The target is a DUF3783 domain-containing protein from Terrisporobacter sp.

Target sequence: MSFEKLNQSSISNINDRSCMIIVNFNKKECSMIKNIGRLVGIKDFIFVDSKSGKTIIKDILNDSISDDNEEVWTNKALIFNNITQLKINGFLDSLKKMKMARPLSAVVTDTTIDWTLNKLVYNLIQERQALKSGQTLNH

Starting nanobody, numbered sequentially along the chain: QVQLVESGGGLVQAGGSLRLSCAASGITVRFFIMAWYRQDPGKQRALVARIELEGDIKYDDSVKGRFTISRDNAKNTVHLQMNSLKPEDTAVYYCNAAALSDGKKYWGQGTQVTVSS

Co-folded model of the target and the binder:
Amino acid sequence: MSFEKLNQSSISNINDRSCMIIVNFNKKECSMIKNIGRLVGIKDFIFVDSKSGKTIIKDILNDSISDDNEEVWTNKALIFNNITQLKINGFLDSLKKMKMARPLSAVVTDTTIDWTLNKLVYNLIQERQALKSGQTLNH
Amino acid sequence: QVQLVESGGGLVQAGGSLRLSCAASGITVRFFIMAWYRQDPGKQRALVARIELEGDIKYDDSVKGRFTISRDNAKNTVHLQMNSLKPEDTAVYYCNAAALSDGKKYWGQGTQVTVSS
Repeated sequence: MSFEKLNQSSISNINDRSCMIIVNFNKKECSMIKNIGRLVGIKDFIFVDSKSGKTIIKDILNDSISDDNEEVWTNKALIFNNITQLKINGFLDSLKKMKMARPLSAVVTDTTIDWTLNKLVYNLIQERQALKSGQTLNH
Repeated sequence: QVQLVESGGGLVQAGGSLRLSCAASGITVRFFIMAWYRQDPGKQRALVARIELEGDIKYDDSVKGRFTISRDNAKNTVHLQMNSLKPEDTAVYYCNAAALSDGKKYWGQGTQVTVSS
């Protein structure tokens, strides 16, 4: 990556698809998520669970998803791609009003788009724990 | 309250070296994407080097082999060792931390690096 390319790139468009990746939600919760999404202007959803953990985010965004992960984790996550902060905030506020437990959340970036779903969720857990404690976690 | 404080900038002759330091408080550098950016007058900040949570590193092509990013988790600091400096490396250098959850970026105030010919 050159300095010139970084300086001239769109701040949001490493992948053009405006969507959410919805991780480990049950059928009823997924219906609720779709309804909230439409109210805030998000209508493209990709539903996955931990079986897709070895798939990189870029491939998930291109609908190239494998179910080859044997590691089982049940953490719920919402991953936003090419969605404005205003819409993200509106979505999360609406979710809070529906009394759902706050899931992990992430925005896809030029760094995280190349991560596996496993890596992203694992690091989201670590980030949340570090912010709550205010202390360095063991490596 | 998150603070990033850069130090180690200054004036150096071409071919010389500098070591930039970023002392972080309010976050744990181990669990953030940490980076050094540079800014030229009138331009947007550009990535120089990035270190990910588990240690994966990326460099801009123009600094590969000359600059080294490192992280000291015990001291909660990030460093940029700048060797074989060129006049083209002259810029204000910023420490950056990025949160995964919302992409929020934290910035230091910057440190000037000036490389004279």

Every structure here is predicted, and every verdict on binding is computed from those structures rather than measured.

## Mutant 1: I33T

Q: Is I33T predicted to bind better than the starting nanobody, worse, or the same?

A: Worse. The binder's Ile33, in CDR1, rests against Thr111 in a target loop. With threonine there, the complex cannot be modelled reliably. The smaller, more polar side chain may give up useful nonpolar contact. The starting nanobody remains the working design.

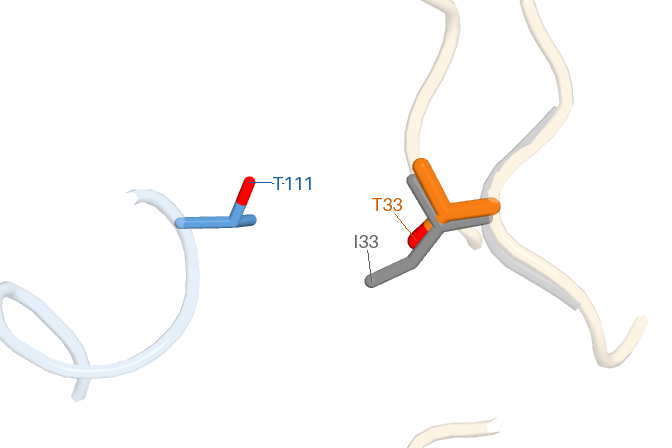
I33T beside target Thr111, with the old side chain gray, the new one orange and target residues blue. Dashes in these pictures mark polar contacts in a single prediction; some don't hold up in repeat predictions, and the text doesn't count them.

## Mutant 2: L100Q

Q: What happens to predicted affinity when L100Q is introduced?

A: It falls. The binder's Leu100, in CDR3, nestles against target Trp115, Asn123 and Leu124, while its backbone hydrogen-bonds to target Glu127. The mutant has no dependable pose, plausibly because a polar amide suits this partly hydrophobic site poorly. Leucine stays.

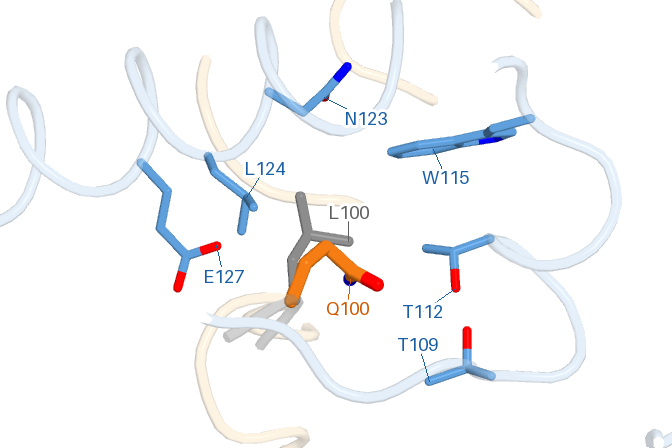
L100Q among target Trp115, Asn123, Leu124 and Glu127.

## Mutant 3: L100Y

Q: True or false: with L100Y, the binder is predicted to bind less well than the working design.

A: True. Again the binder's placement becomes uncertain. Tyrosine offers plenty of nonpolar surface to target Trp115 and Leu124, but it is long, flat and tipped with a hydroxyl, so shape probably matters here too. The substitution is dropped.

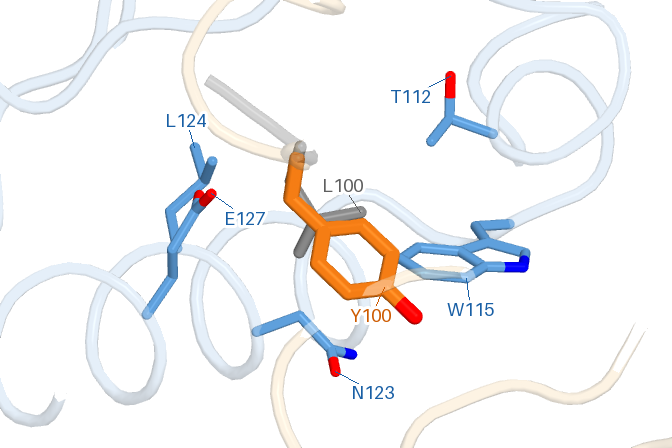
L100Y among target Trp115, Asn123, Leu124 and Glu127.

## Mutant 4: F31Y

Q: What happens to predicted binding if we go with F31Y?

A: It improves. In CDR1, Phe31 lies against Ala130 on a target helix. Tyrosine keeps that contact and also reaches target Gln126. The gain may come from extending the ring toward this polar neighbor, although no new hydrogen bond appears. F31Y joins the working design.

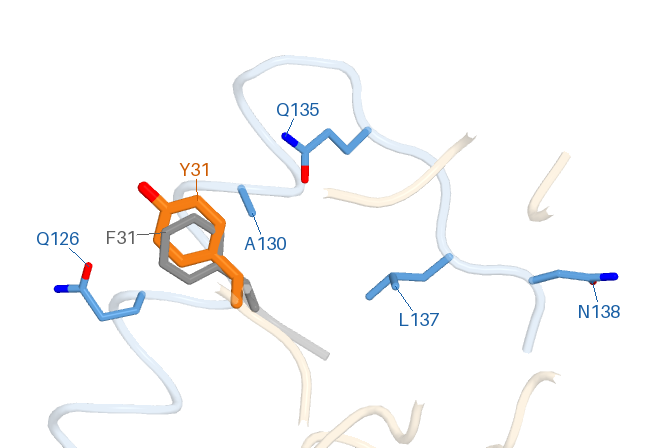
F31Y near target Gln126, Ala130 and Gln135.

## Mutant 5: S101A

Q: Should S101A be considered a predicted downgrade from the working design?

A: No, essentially a lateral move. Ser101 in CDR3 hydrogen-bonds to target Glu127 through both backbone and side chain; alanine keeps only the backbone bond. The binder's Arg50 and Glu52 also lose contact with target Thr111. The serine hydroxyl seems dispensable, but with nothing gained, Ser101 stays.

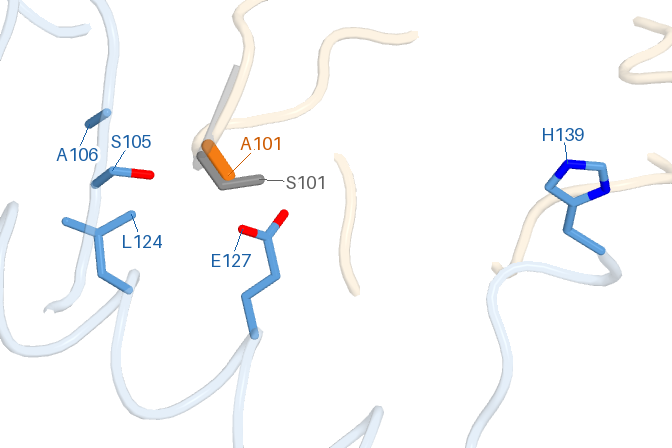
S101A near target Leu124 and Glu127.

## Mutant 6: A99R

Q: Is A99R predicted to be better than the working design, worse, or the same?

A: Much better. Yet the CDR3 residue only grazes target Glu127, whether it is alanine or arginine. Elsewhere, the binder's Tyr31 gains contact with target Gln135 and its Leu100 with target Leu120, while its Arg50 and Glu52 let go of target Thr111.

A positive charge near Glu127 could help, but no salt bridge is modelled, and the contacts do not explain so large a gain. A99R is carried forward.

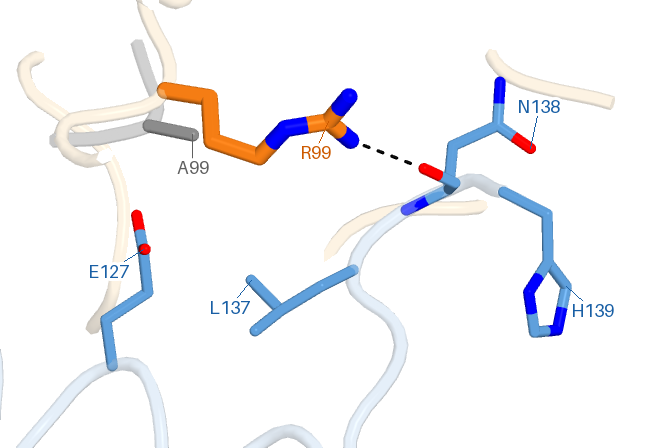
A99R near target Glu127, Leu137, Asn138 and His139.

## Mutant 7: E52Y/L53H/A98L

Q: What happens to predicted affinity with E52Y/L53H/A98L?

A: It rises sharply, and the pose shifts. In CDR2, Glu52 has a salt bridge to target Lys119 and a hydrogen bond to target Trp115. Tyr52 instead lays its ring against target Trp115, Lys119 and Asn123, and hydrogen-bonds to Lys119. Leu53 only brushes Asn123, whereas His53 meets target Gln126 and hydrogen-bonds to Glu127. In CDR3, Leu98 reaches target Thr111, where alanine has no lasting contact.

The binder's Tyr31 trades target Gln135 for Leu131 and Gly134, and its Glu54 picks up Gln126. Its Ile33 and Arg38 loosen from target Trp115 and Phe3, respectively. Larger side chains with well-placed polar groups probably fill the interface better, but no single substitution can take the credit. All three enter the working design.

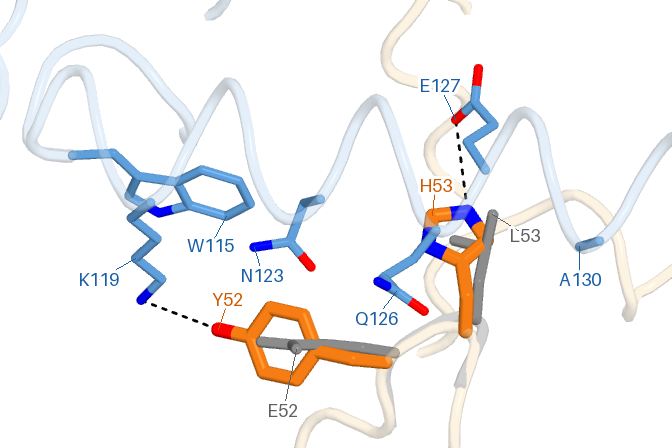
E52Y and L53H near target Trp115, Lys119, Asn123, Gln126 and Glu127, with the old binder laid onto the new pose.

## Mutant 8: D56E/S101D/G103D

Q: True or false: with D56E/S101D/G103D, predicted binding falls short of the working design's.

A: True, by a wide margin, and no trustworthy pose emerges. In the working design, Asp56 in CDR2 skims target Tyr122, Ser101 bonds to target Glu127, and Gly103 in CDR3 sits lightly by target Val107 and Thr109. Asp101 may repel Glu127, and Asp103 may crowd the target, but the effects cannot be separated. None is kept.

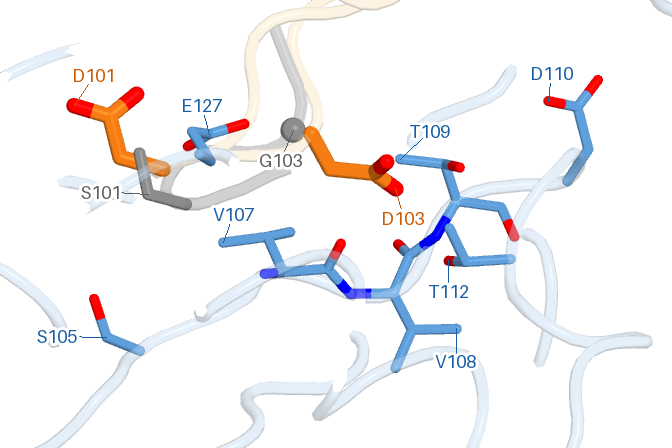
S101D and G103D near target Val107, Thr109 and Glu127, with the mutant laid onto the earlier design's pose.

## Mutant 9: I33V/A97H/K105S

Q: What happens to predicted binding if we go with I33V/A97H/K105S?

A: It gets much weaker. Lys105 in CDR3 forms a salt bridge with target Asp110 and a hydrogen bond with Thr111; the short, neutral serine makes neither. Val33 sits more firmly on target Trp115 than Ile33 does, and binder position 97 has no lasting contact either way.

As the pose moves, the binder's Phe32 and Arg50 gain contacts, but its Tyr31 leaves target Leu131 and Gly134, and its Tyr52 loses the bond to Lys119. The missing lysine is a plausible cause, though it is not tested alone. The mutant is set aside.

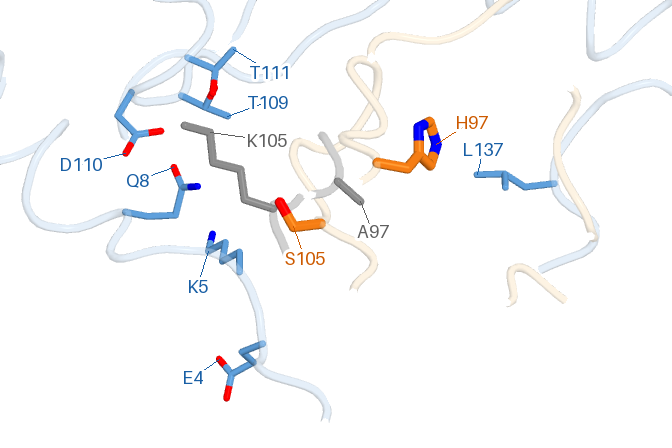
K105S and A97H with target Thr109, Asp110 and Thr111.

## Mutant 10: V29I

Q: Should V29I count as a predicted downgrade?

A: No, it is about level. Neither side chain at this CDR1 position engages the target consistently, which probably explains why an extra carbon matters so little. The binder's Tyr31 slips off target Gly134 at no evident cost. Val29 stays.

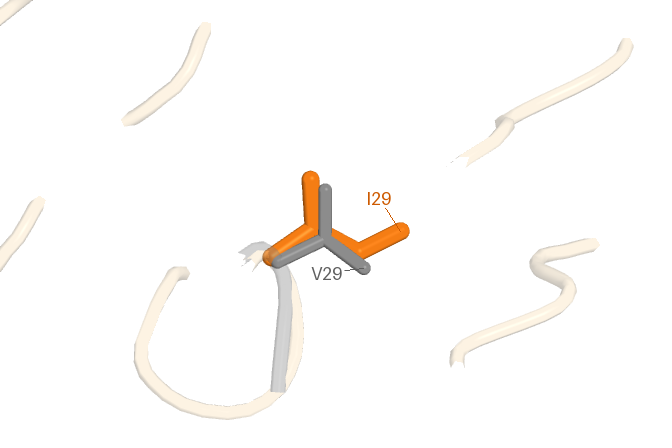
V29I, with no target residue close enough to be drawn.

## Mutant 11: L98K

Q: Is L98K predicted to be better than the working design, worse, or the same?

A: Far worse. The binder's Leu98 leans on target Thr111, and with lysine the complex has no reliable placement. Target Asp110 is nearby, but an opposite charge does not guarantee a salt bridge, and partly burying lysine is likely costly. Leu98 is retained.

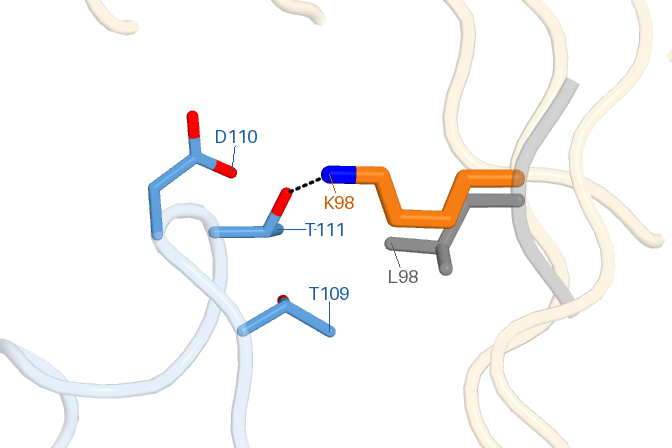
L98K beside target Thr109, Asp110 and Thr111.

## Mutant 12: R50W/L100M/K104R

Q: What happens to predicted affinity when R50W/L100M/K104R is introduced?

A: It falls steeply, and the pose becomes uncertain. Arg50 in CDR2 forms a salt bridge with target Glu4, which tryptophan cannot do. Leu100 by now pairs its backbone with the target strand at Val107 as well as filling its site by Trp115, and flexible methionine may fit less snugly. Lys104 in CDR3 has no stable target partner. The blame cannot be apportioned, and all three are discarded.

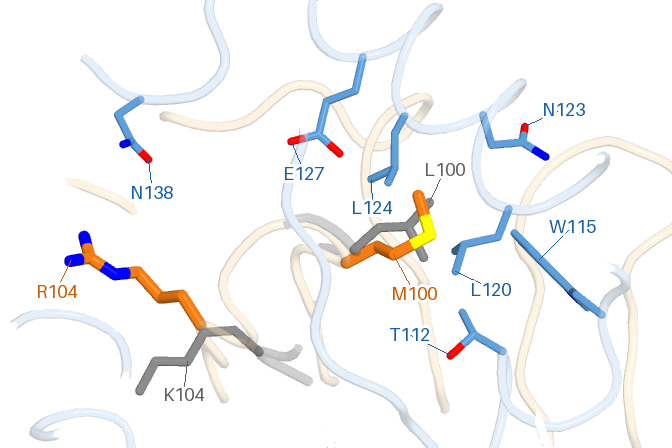
L100M and K104R with target Trp115, Leu120, Asn123, Leu124 and Glu127.

## Mutant 13: Y52N/E54Y/K104L

Q: True or false: with Y52N/E54Y/K104L, the binder is expected to bind less well than the working design.

A: True, far less well, and in a shifted pose. The binder's Asn52 hydrogen-bonds to target Asn123 but gives up tyrosine's broad contact and its bond to Lys119. Tyr54 touches target Tyr122 and Gln126 just as Glu54 does, and binder position 104 stays unengaged. Losing the ring at 52 is the likeliest explanation, though it is not isolated. The working design stands.

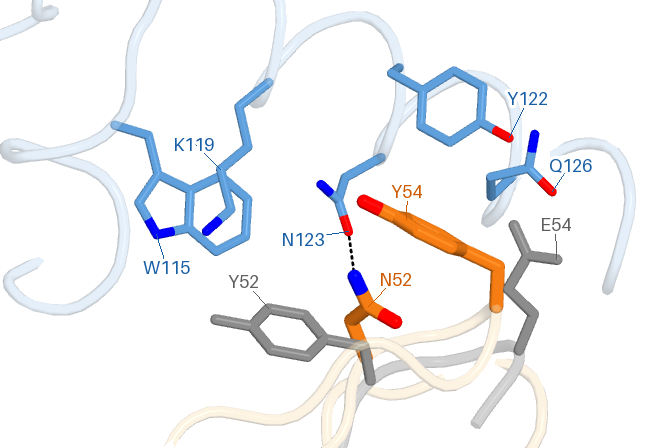
E54Y and Y52N near target Trp115, Lys119, Tyr122, Asn123 and Gln126.

## Mutant 14: Y59T/L100A/Y106T

Q: What happens to predicted binding if we go with Y59T/L100A/Y106T?

A: It weakens greatly. The binder's Ala100 keeps contact with target Trp115 and the backbone bond to Glu127, but loses Asn123, Leu124 and the pairing with Val107. Neither replaced tyrosine, in CDR2 or CDR3, holds the target, and Thr106 only brushes target Leu137.

The pose shifts, adding CDR1 contacts but taking the binder's Tyr31 off target Leu131 and Gly134 and breaking its Tyr52 bond to Lys119. An underfilled site at position 100 would fit the earlier results, though the other substitutions may contribute. None is adopted.

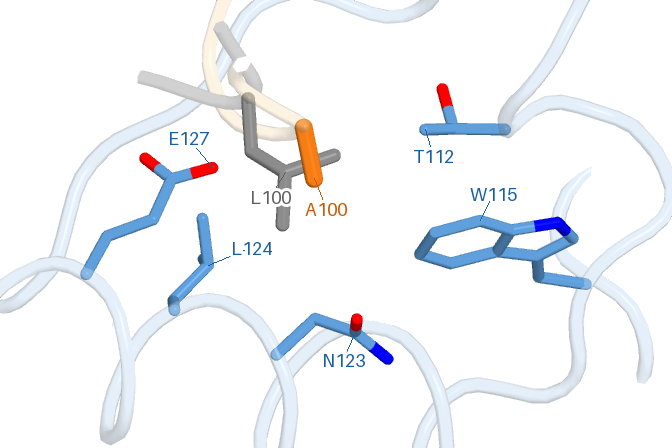
L100A among target Trp115, Asn123, Leu124 and Glu127.

## Mutant 15: Y31W

Q: Should Y31W be considered a predicted downgrade?

A: No, it is a sideways step. The binder's Trp31 covers target Ala130 and Leu131 as tyrosine does, but misses Gly134. This stretch of helix apparently accepts either large aromatic with a polar group. Tyr31 stays.

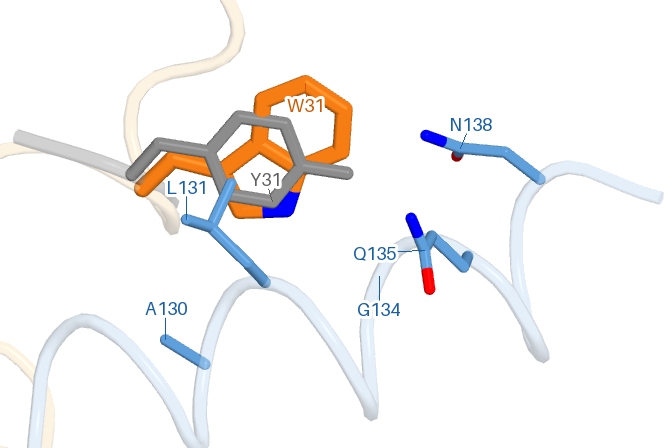
Y31W near target Ala130, Leu131 and Gly134.

## Mutant 16: G103H

Q: Is G103H predicted to be better than the working design, worse, or the same?

A: Much worse. Where the binder's glycine only skims target Val107 and Thr109, histidine presses on both and hydrogen-bonds to the Val107 backbone. But the pose shifts: the binder's Leu100 loses its backbone pairing with Val107, its Lys105 the bond to Thr111, and its Tyr52 the contact with Asn123. The added bulk probably displaces CDR3, so the new contacts cost more than they bring. Gly103 stays.

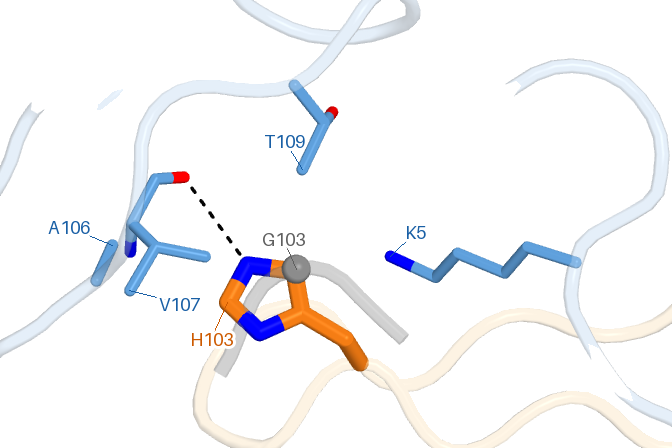
G103H near target Ala106, Val107 and Thr109.

## The resulting design

The best design overall carries F31Y/E52Y/L53H/A98L/A99R. It is predicted to bind far better than the starting nanobody, with a confidently modelled interface.

Final sequence: QVQLVESGGGLVQAGGSLRLSCAASGITVRYFIMAWYRQDPGKQRALVARIYHEGDIKYDDSVKGRFTISRDNAKNTVHLQMNSLKPEDTAVYYCNALRLSDGKKYWGQGTQVTVSS

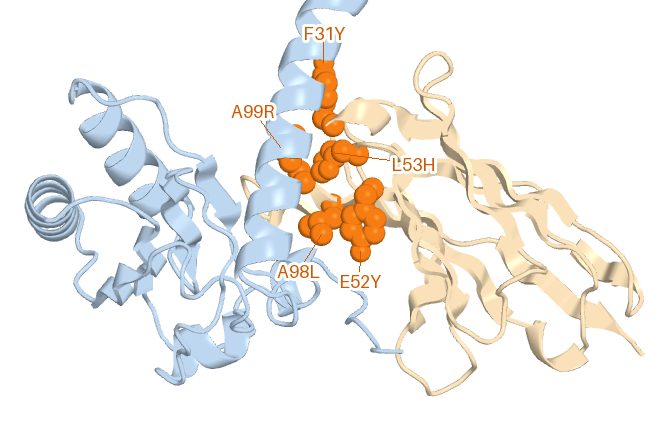
The whole final complex, with the target pale blue, the binder pale orange and the side chains that differ from the start as orange spheres.

## What this target wants

In CDR3, the predictions favor leucine at 100 against target Trp115, Asn123 and Leu124, with backbone bonds to Val107 and Glu127. They also favor nonpolar Leu98 on target Thr111, glycine at 103, and arginine at 99, although its role is unexplained. Position 101 accepts serine or alanine.

Along the target helix, they favor tyrosine or tryptophan at binder position 31 and, on evidence from combined substitutions, Tyr52 and His53, whose rings offer both surface and hydrogen bonds. The binder's Arg50 and Lys105 look worth keeping opposite target Glu4 and Asp110, though neither is tested alone.

The predictions argue against replacing Leu100, putting lysine at 98 or threonine at 33, and adding bulk at 103. More tentatively, they discourage shrinking Tyr52 or placing an acidic side chain beside target Glu127.